The binder studied here covers a tyrosine-rich patch on an NlpC/P60 domain-containing protein from Ligilactobacillus equi. The patch is built mainly from loops and strands, with a little helix, and it mixes aromatic rings with polar side chains and exposed backbone. The binder is a 69-residue minibinder. Every structure and outcome described here comes from computation, and none rests on a binding measurement.

The target sequence is: MDTASLLAYAQNFIGTPYQWGGSTPAGFDCSGFTQYVFSHFGKNIGRTTYQQQYAGTRISVDQAQPGDLLFWGDSPYHVAIYLGNGQYISAPTYGQTVSIQSMAYYYPSFAVRVN

The starting binder sequence is: QVKKRVSMQEIAQAGYGENAHSVARFMHLLEQVSEDGELSYSTFLKAKKEKYSEFPKLHNKALELFKQQ

Co-folded model of the target and the binder:
Amino acid sequence: MDTASLLAYAQNFIGTPYQWGGSTPAGFDCSGFTQYVFSHFGKNIGRTTYQQQYAGTRISVDQAQPGDLLFWGDSPYHVAIYLGNGQYISAPTYGQTVSIQSMAYYYPSFAVRVN
Amino acid sequence: QVKKRVSMQEIAQAGYGENAHSVARFMHLLEQVSEDGELSYSTFLKAKKEKYSEFPKLHNKALELFKQQ
């Protein structure tokens, strides 16, 4: 899987509204967005944030690389795709849209490198 | 009287104009205890009280939604 292609594909959805339970470009929740992006590249990471934490190898945030999943909470409640350089892309919450954000404002708990 | 339940969408809308990162962090706090995209008044009052000191404006705006008539 080409990481650059995955990240470029993810960025095509910037501006898509957050939608509870959403897993299509009509609207995404956080794990629906990551699921949709990875499935395009043949990776089935699961539907929920809880399931996605098990989609690969757990890595500390300071060792994360572009294309890794980032998680917030020990029992995770939010997931994003790491872009590198302290930036990530996610469907953040109600009333917001898929966007690039900085870890400086909201530091994740751990990362997962998808198998 | 107070509303028994408020939707997460309503809470997010009450936070329009506030810092987007603060709104997301606040909403993620609430999502951990929400049910089907809604939050009950009793659950809102029990939510982690120490974390509300980080979001006093957003907390007050959400509280006002429960108290609207």

At the start, the binder's second helix makes most of the contacts. It lies along a target loop running from Pro92 to Gln96 and also reaches the target's Tyr77, His78, Gln101, Tyr105 and Tyr106. From the binder's first helix, Met8 and Ala12 rest against the target's Tyr94. Each trial mutates the best design so far and is compared with it.

## Trial 1: position 24

The first mutation is Ala24→Val, in the binder's second helix, where alanine only grazes the target's Thr93 and Gln96. The variant scores above the starting design, and Val24 is carried forward.

Valine packs against the target's Pro92 and Tyr106. Proline and tyrosine rings both offer nonpolar surface, so the added methyl groups probably fill space that alanine leaves empty.

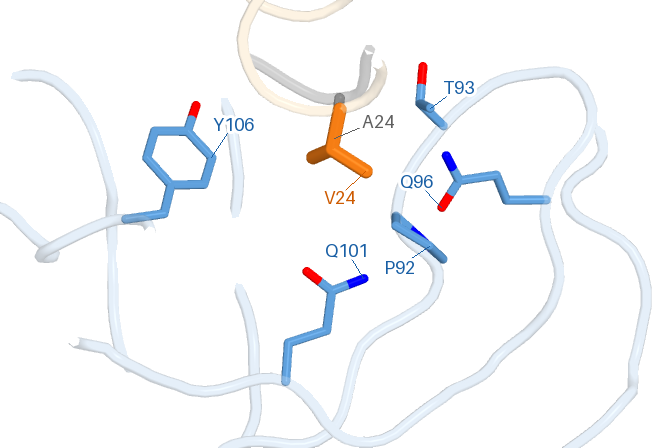
Ala24→Val is shown near the target's Pro92, Thr93, Gln96 and Tyr106, with the old side chain gray, the new one orange and target residues blue. Each close-up shows one of several predicted models, with close polar atoms joined by dashes; a bond that most other predictions lack is treated as absent in the text.

## Trial 2: positions 28 and 37

This trial combines His28→Asn/Gly37→Ala. His28, in the binder's second helix, packs against the target's Tyr77, His78 and Tyr106, and hydrogen-bonds to Tyr106 and the backbone of Pro92. Gly37, in a binder loop, lightly brushes the target's Tyr94. The pair ranks far lower and is dropped.

The prediction finds no reliable placement for the binder, so there are no new contacts to read. One mutation removes a ring and the other restricts a flexible backbone, but this trial cannot separate their effects.

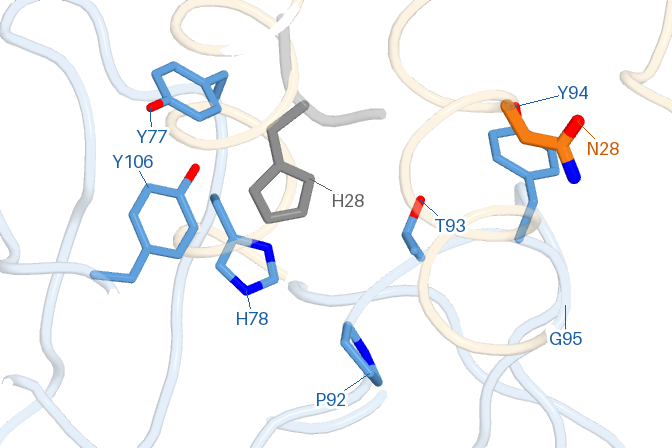
His28→Asn is overlaid on the earlier design's pose, among the target's Tyr77, His78, Pro92 and Tyr106.

## Trial 3: position 28

Now His28→Asn is made alone, replacing the ring that sits among the target's Tyr77, His78, Pro92 and Tyr106. Predicted binding is weaker, so histidine stays.

Asparagine keeps the same packing partners and the hydrogen bonds to Pro92 and Tyr106, so the contacts themselves do not explain the loss. A plausible inference is that a small amide can copy histidine's hydrogen bonding but offers less surface to the surrounding rings.

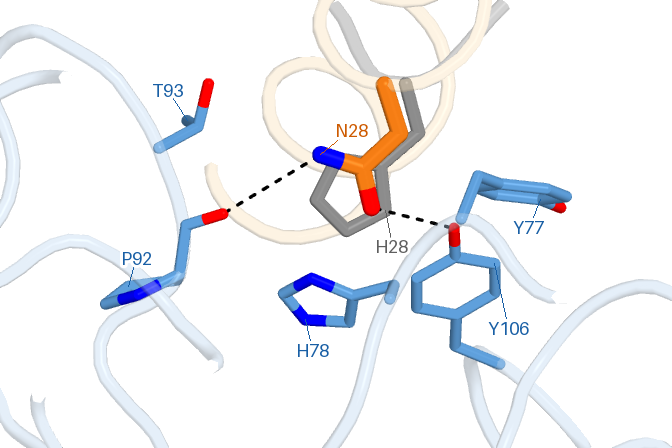
His28→Asn is shown with the target's Tyr77, His78, Pro92, Thr93 and Tyr106.

## Trial 4: position 24

Val24→Ile adds one carbon to the binder side chain that rests on the target's Pro92 and Tyr106. The variant comes out far behind in the prediction, and valine is kept.

No dependable pose emerges. Taken together, alanine, valine and isoleucine suggest a space of limited size: alanine underfills it, valine fits, and isoleucine may crowd it enough to keep the helix from seating.

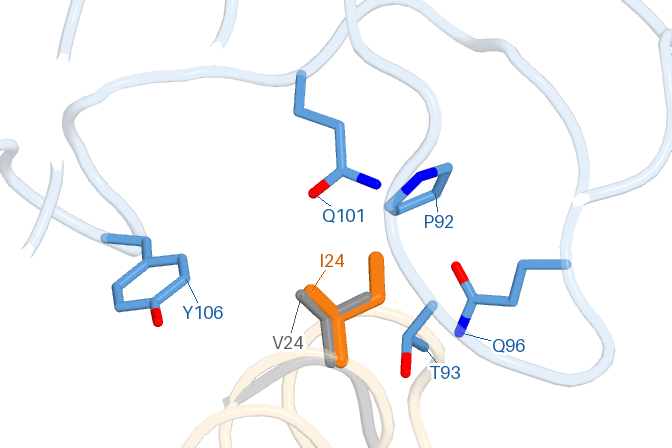
Val24→Ile is placed on the earlier design's pose, beside the target's Pro92, Thr93 and Tyr106.

## Trial 5: position 27

Met27, in the binder's second helix, lies against the target's Thr93 and Tyr94. The mutation Met27→Phe is predicted to destabilize the complex greatly and is not kept.

The binder's position becomes uncertain. Both residues are hydrophobic, but methionine is slender and can bend around its neighbours, whereas phenylalanine carries a broad, rigid ring. That ring may not fit against this stretch of the target loop.

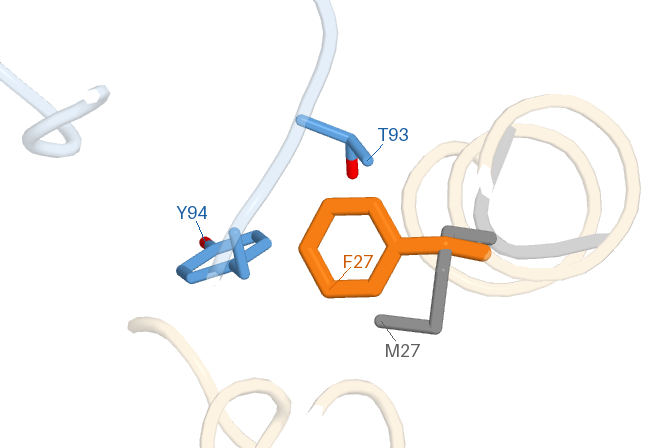
Met27→Phe appears on the earlier design's pose, next to the target's Thr93 and Tyr94.

## Trial 6: positions 12 and 20

Next comes Ala12→Ser/Ala20→Phe. Ala12, in the binder's first helix, packs against the target's Tyr94, while Ala20, in the second helix, now makes only glancing contact with the target's Gln96. This variant ranks higher and becomes the best design so far, with both mutations carried forward.

Ser12 keeps the packing on Tyr94 and adds a hydrogen bond to its backbone. Phe20 lies against the target's Gln96 and Gln101, and although glutamine is polar, its methylene groups and flat amide can pack well on an aromatic ring. Either change could account for the gain, and neither is tested alone.

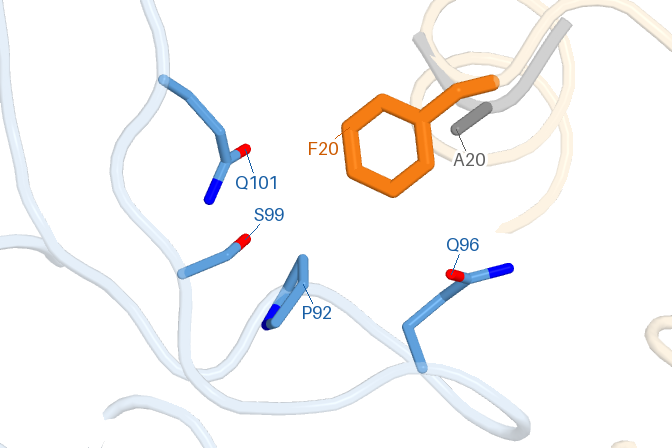
Ala20→Phe is shown with the target's Pro92, Gln96, Ser99 and Gln101.

## Trial 7: position 20

Phe20→Val exchanges the binder ring lying on the target's Gln96 and Gln101 for a short, branched side chain. Predicted binding is much weaker, and Phe20 remains.

Valine touches Pro92 and Gln101, and the whole binder shifts. The binder's Asn19 now meets the target's Tyr105, while its His21 leaves Tyr105 to pack on Trp72 and hydrogen-bond to Tyr77. Val24 loses the target's Tyr106, and His28 loses His78. Since the even smaller alanine supports the original pose, size is unlikely to be the whole explanation. Branching next to the backbone may also sit badly here.

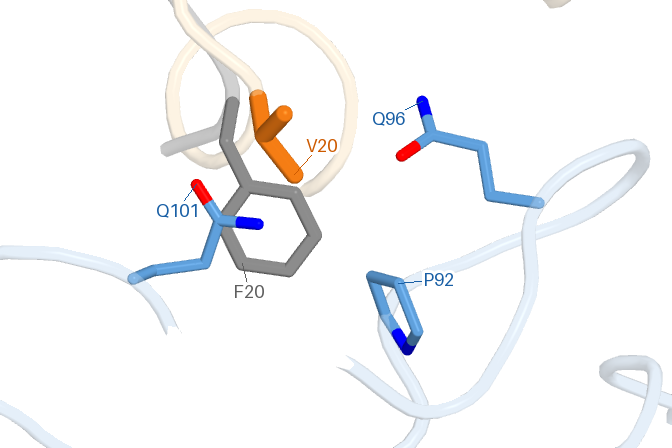
Phe20→Val is shown with the old binder laid onto the new pose, near the target's Pro92, Gln96 and Gln101.

## Trial 8: position 9

Gln9, in the binder's first helix, only skims the target's Tyr94 and Gly95. With Gln9→Asp, the design scores far below the best so far, and the mutation is discarded.

The prediction settles on no trustworthy pose, a result that such light contacts do little to explain. Aspartate may bring a negative charge too near the loop's backbone carbonyls, or it may weaken the helix, since it is a poorer helix former than glutamine.

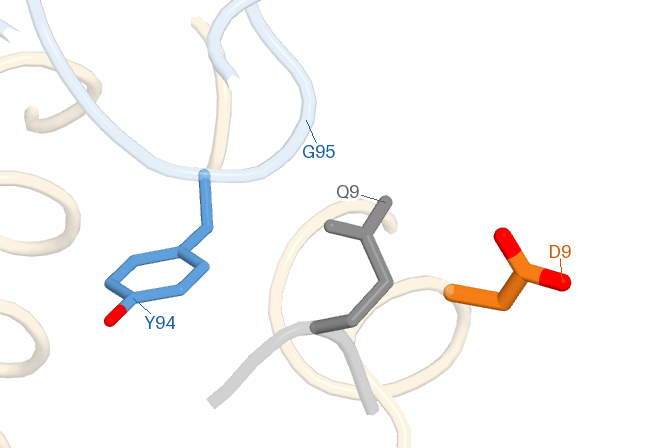
Gln9→Asp is overlaid on the earlier design's pose, near the target's Tyr94 and Gly95.

## Trial 9: position 37

Gly37→Ala is tried by itself, at a binder loop position on the fringe of the target's Trp20 and Tyr94. The design ranks far lower, so glycine is retained.

No convincing complex is found. Glycine can adopt backbone angles that strain other residues, and it leaves room for a close approach. The added methyl group could therefore distort the loop or bump the target. Either way, this mutation needs no help from Asn28 to do harm.

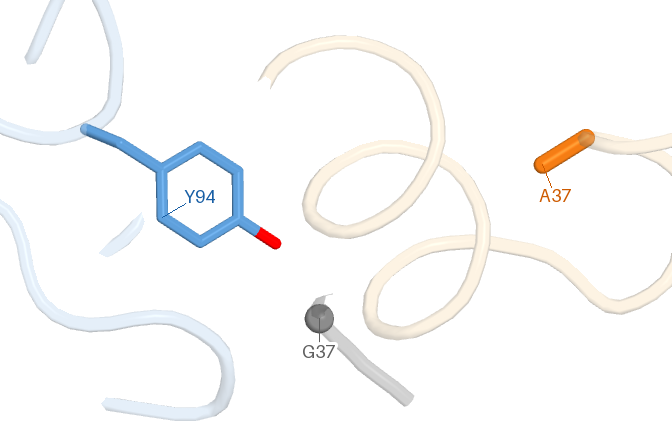
Gly37→Ala is placed on the earlier design's pose, beside the target's Tyr94.

## Trial 10: positions 20 and 28

Phe20→Asn/His28→Asn replaces two rings in the binder's second helix with amides. Phe20 covers the target's Gln96 and Gln101, and His28 contacts Tyr77, His78, Pro92 and Tyr106. Together the mutations are predicted to destabilize the complex severely, and neither is adopted.

Asn20 hydrogen-bonds to Gln96 but gives up the packing on both glutamines. Asn28 keeps its hydrogen bonds but no longer reaches His78. The new polar contact seems not to repay the lost ring surface, though the blame cannot be divided between the two positions.

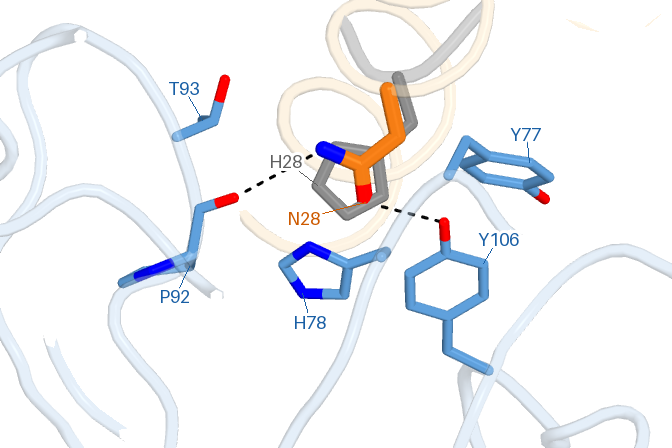
His28→Asn is drawn among the target's Tyr77, His78, Pro92 and Tyr106.

## Trial 11: position 28

His28→Asn is made alone again, now in a binder carrying Ser12 and Phe20. The histidine still packs on the target's Tyr77, His78 and Tyr106 and hydrogen-bonds to Pro92 and Tyr106. The variant falls far behind in the prediction and is set aside.

This time the binder has no well-defined pose. The direction matches trial 3, though the contacts do not show why the loss is larger. It also means that the result of trial 10 cannot be pinned on Asn20.

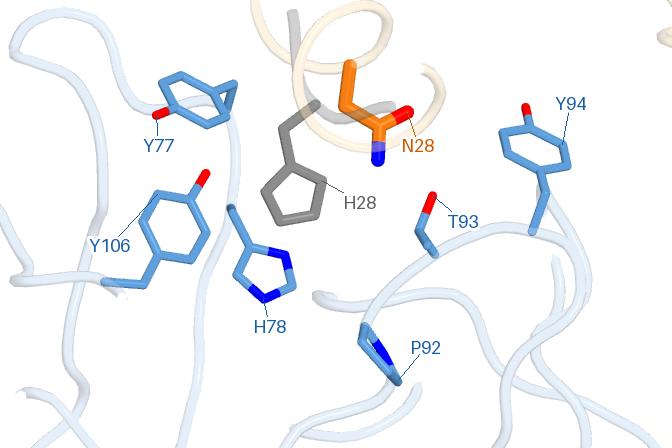
His28→Asn appears on the earlier design's pose, with the target's Tyr77, His78, Pro92 and Tyr106.

## Trial 12: position 36

Asp36→Gln alters a binder loop residue that makes faint contact with the target's Trp20. The result scores far below the best design so far, and aspartate stays.

The binder again cannot be placed with confidence, which so slight a contact does not readily explain. Aspartate often shapes turns by hydrogen-bonding to nearby backbone, so Asp36 may help hold the loop it shares with Gly37.

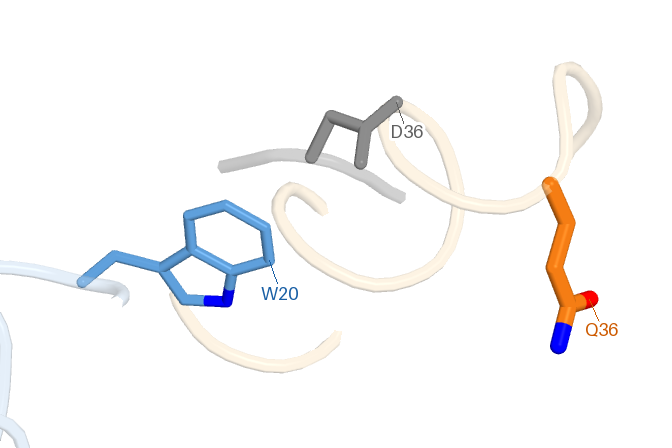
Asp36→Gln is overlaid on the earlier design's pose, beside the target's Trp20.

## Trial 13: position 47

Ala47 lies in a binder loop and has no consistent contact with the target. The mutation Ala47→Leu is predicted to stabilize the complex, and it joins the best design so far.

Leucine makes no lasting contact with the target either. Elsewhere, however, the binder's Tyr16 gains a hydrogen bond to the backbone of the target's Gly95. The larger side chain may improve packing within the binder and so position Tyr16, but this link is an inference.

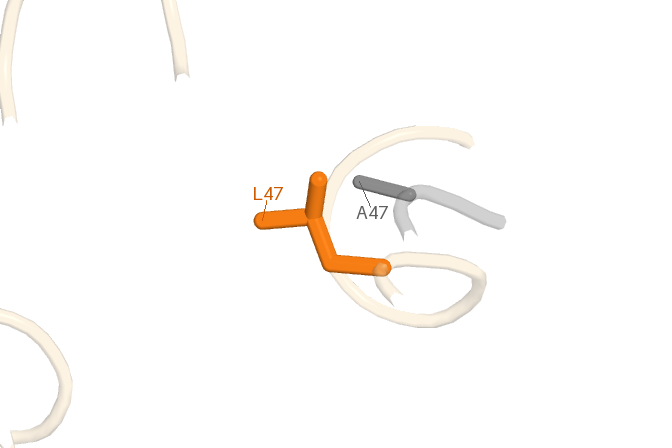
Ala47→Leu is shown, with no target residue close enough to be drawn.

## Trial 14: position 37

Gly37→Ala is now tested in the Leu47 design, where the binder's glycine just brushes the target's Tyr94. Predicted binding is far weaker, and glycine is kept.

As in trial 9, no reliable pose is found. Leu47 does not rescue the mutation, consistent with a local need for glycine's flexibility or small size.

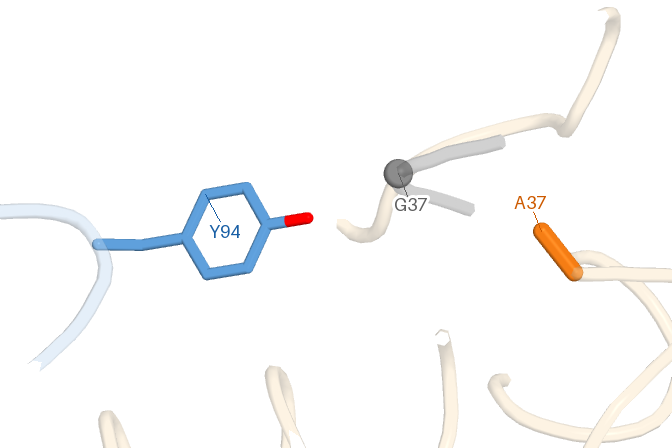
Gly37→Ala appears on the earlier design's pose, near the target's Tyr94.

## Trial 15: positions 28 and 31

His28→Asn/Glu31→Asp changes neighbouring turns of the binder's second helix. His28 holds its usual place among the target's Tyr77, His78, Pro92 and Tyr106, while Glu31 hydrogen-bonds to Thr93 and packs against Tyr94. The variant comes out behind in the prediction and is not carried forward.

Asn28 keeps its contacts with Tyr77 and Tyr106 but loses His78 and the hydrogen bond to Pro92. The shorter Asp31 still packs on Tyr94 and now hydrogen-bonds to it instead of Thr93. The binder's Tyr16 also loses its hydrogen bond to Gly95. Because Asn28 is unfavorable by itself in earlier designs, the effect of Asp31 remains unknown.

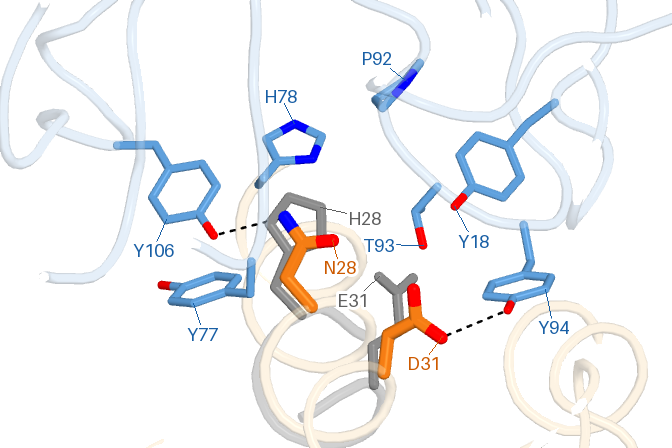
His28→Asn/Glu31→Asp is shown with the target's Tyr77, His78, Pro92, Thr93, Tyr94 and Tyr106.

## Trial 16: positions 28 and 37

His28→Asn/Gly37→Ala is applied to the Leu47 design, changing the binder's contact with the target's Tyr77, His78, Pro92 and Tyr106, and the loop residue that grazes Tyr94. The pair ranks far lower and is rejected.

No credible pose results. Ala37 alone has that effect in this same design, so the trial adds little about Asn28.

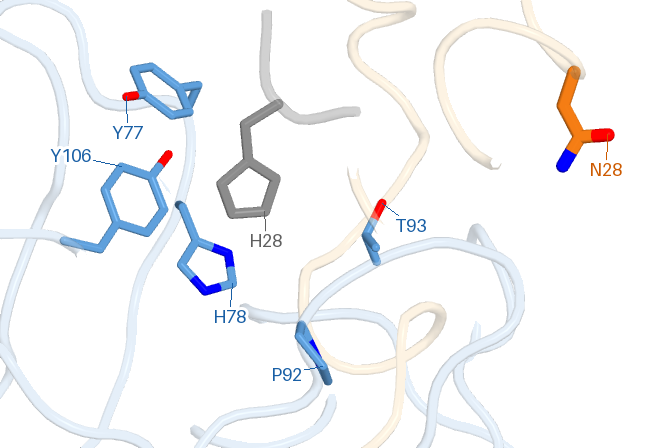
His28→Asn is placed on the earlier design's pose, among the target's Tyr77, His78, Pro92 and Tyr106.

## What the target asks of a binder

The best design overall is the one from trial 13, carrying Ala12→Ser/Ala20→Phe/Ala24→Val/Ala47→Leu. It ranks far higher than the starting design, and its interface is predicted with confidence.

Its sequence is: QVKKRVSMQEISQAGYGENFHSVVRFMHLLEQVSEDGELSYSTFLKLKKEKYSEFPKLHNKALELFKQQ

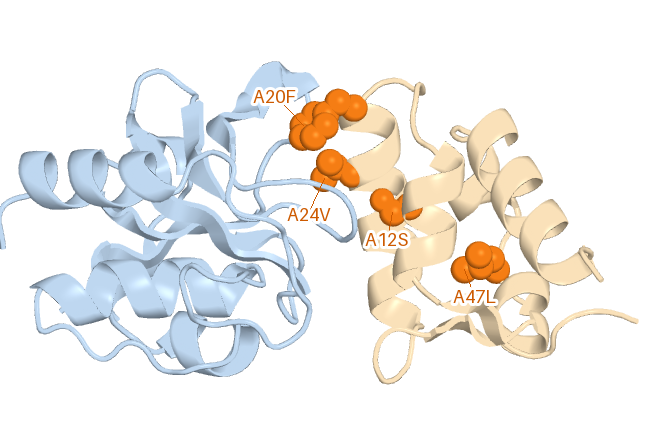
The whole final complex is shown with the target pale blue, the binder pale orange and the side chains that differ from the start as orange spheres.

The predictions favor a binder whose second helix fits closely against the target's rings. At binder position 28 they prefer histidine, which combines packing on Tyr77, His78 and Tyr106 with hydrogen bonds to Pro92 and Tyr106. They favor valine at 24 against Pro92 and Tyr106, flexible methionine at 27 against Thr93 and Tyr94, and phenylalanine over valine at 20, across Gln96 and Gln101. The binder's His21, Arg25 and Gln32 add packing on the target's Tyr105, Tyr106 and Tyr77 respectively, though none is mutated here.

The target's loop from Pro92 to Gln96 also offers polar partners. In the best model, the binder's Ser12 and Tyr16 hydrogen-bond to its backbone and Glu31 to Thr93, while Met8 packs on Tyr94. At or beyond the edge of the interface, the predictions favor Gln9, Asp36, Gly37 and Leu47, possibly because they support the binder's own shape.

The changes they disfavor are extra bulk beyond valine at 24, a rigid ring at 27, asparagine at 28, valine at 20, aspartate at 9, and glutamine at 36 or alanine at 37, however lightly those last three positions touch the target.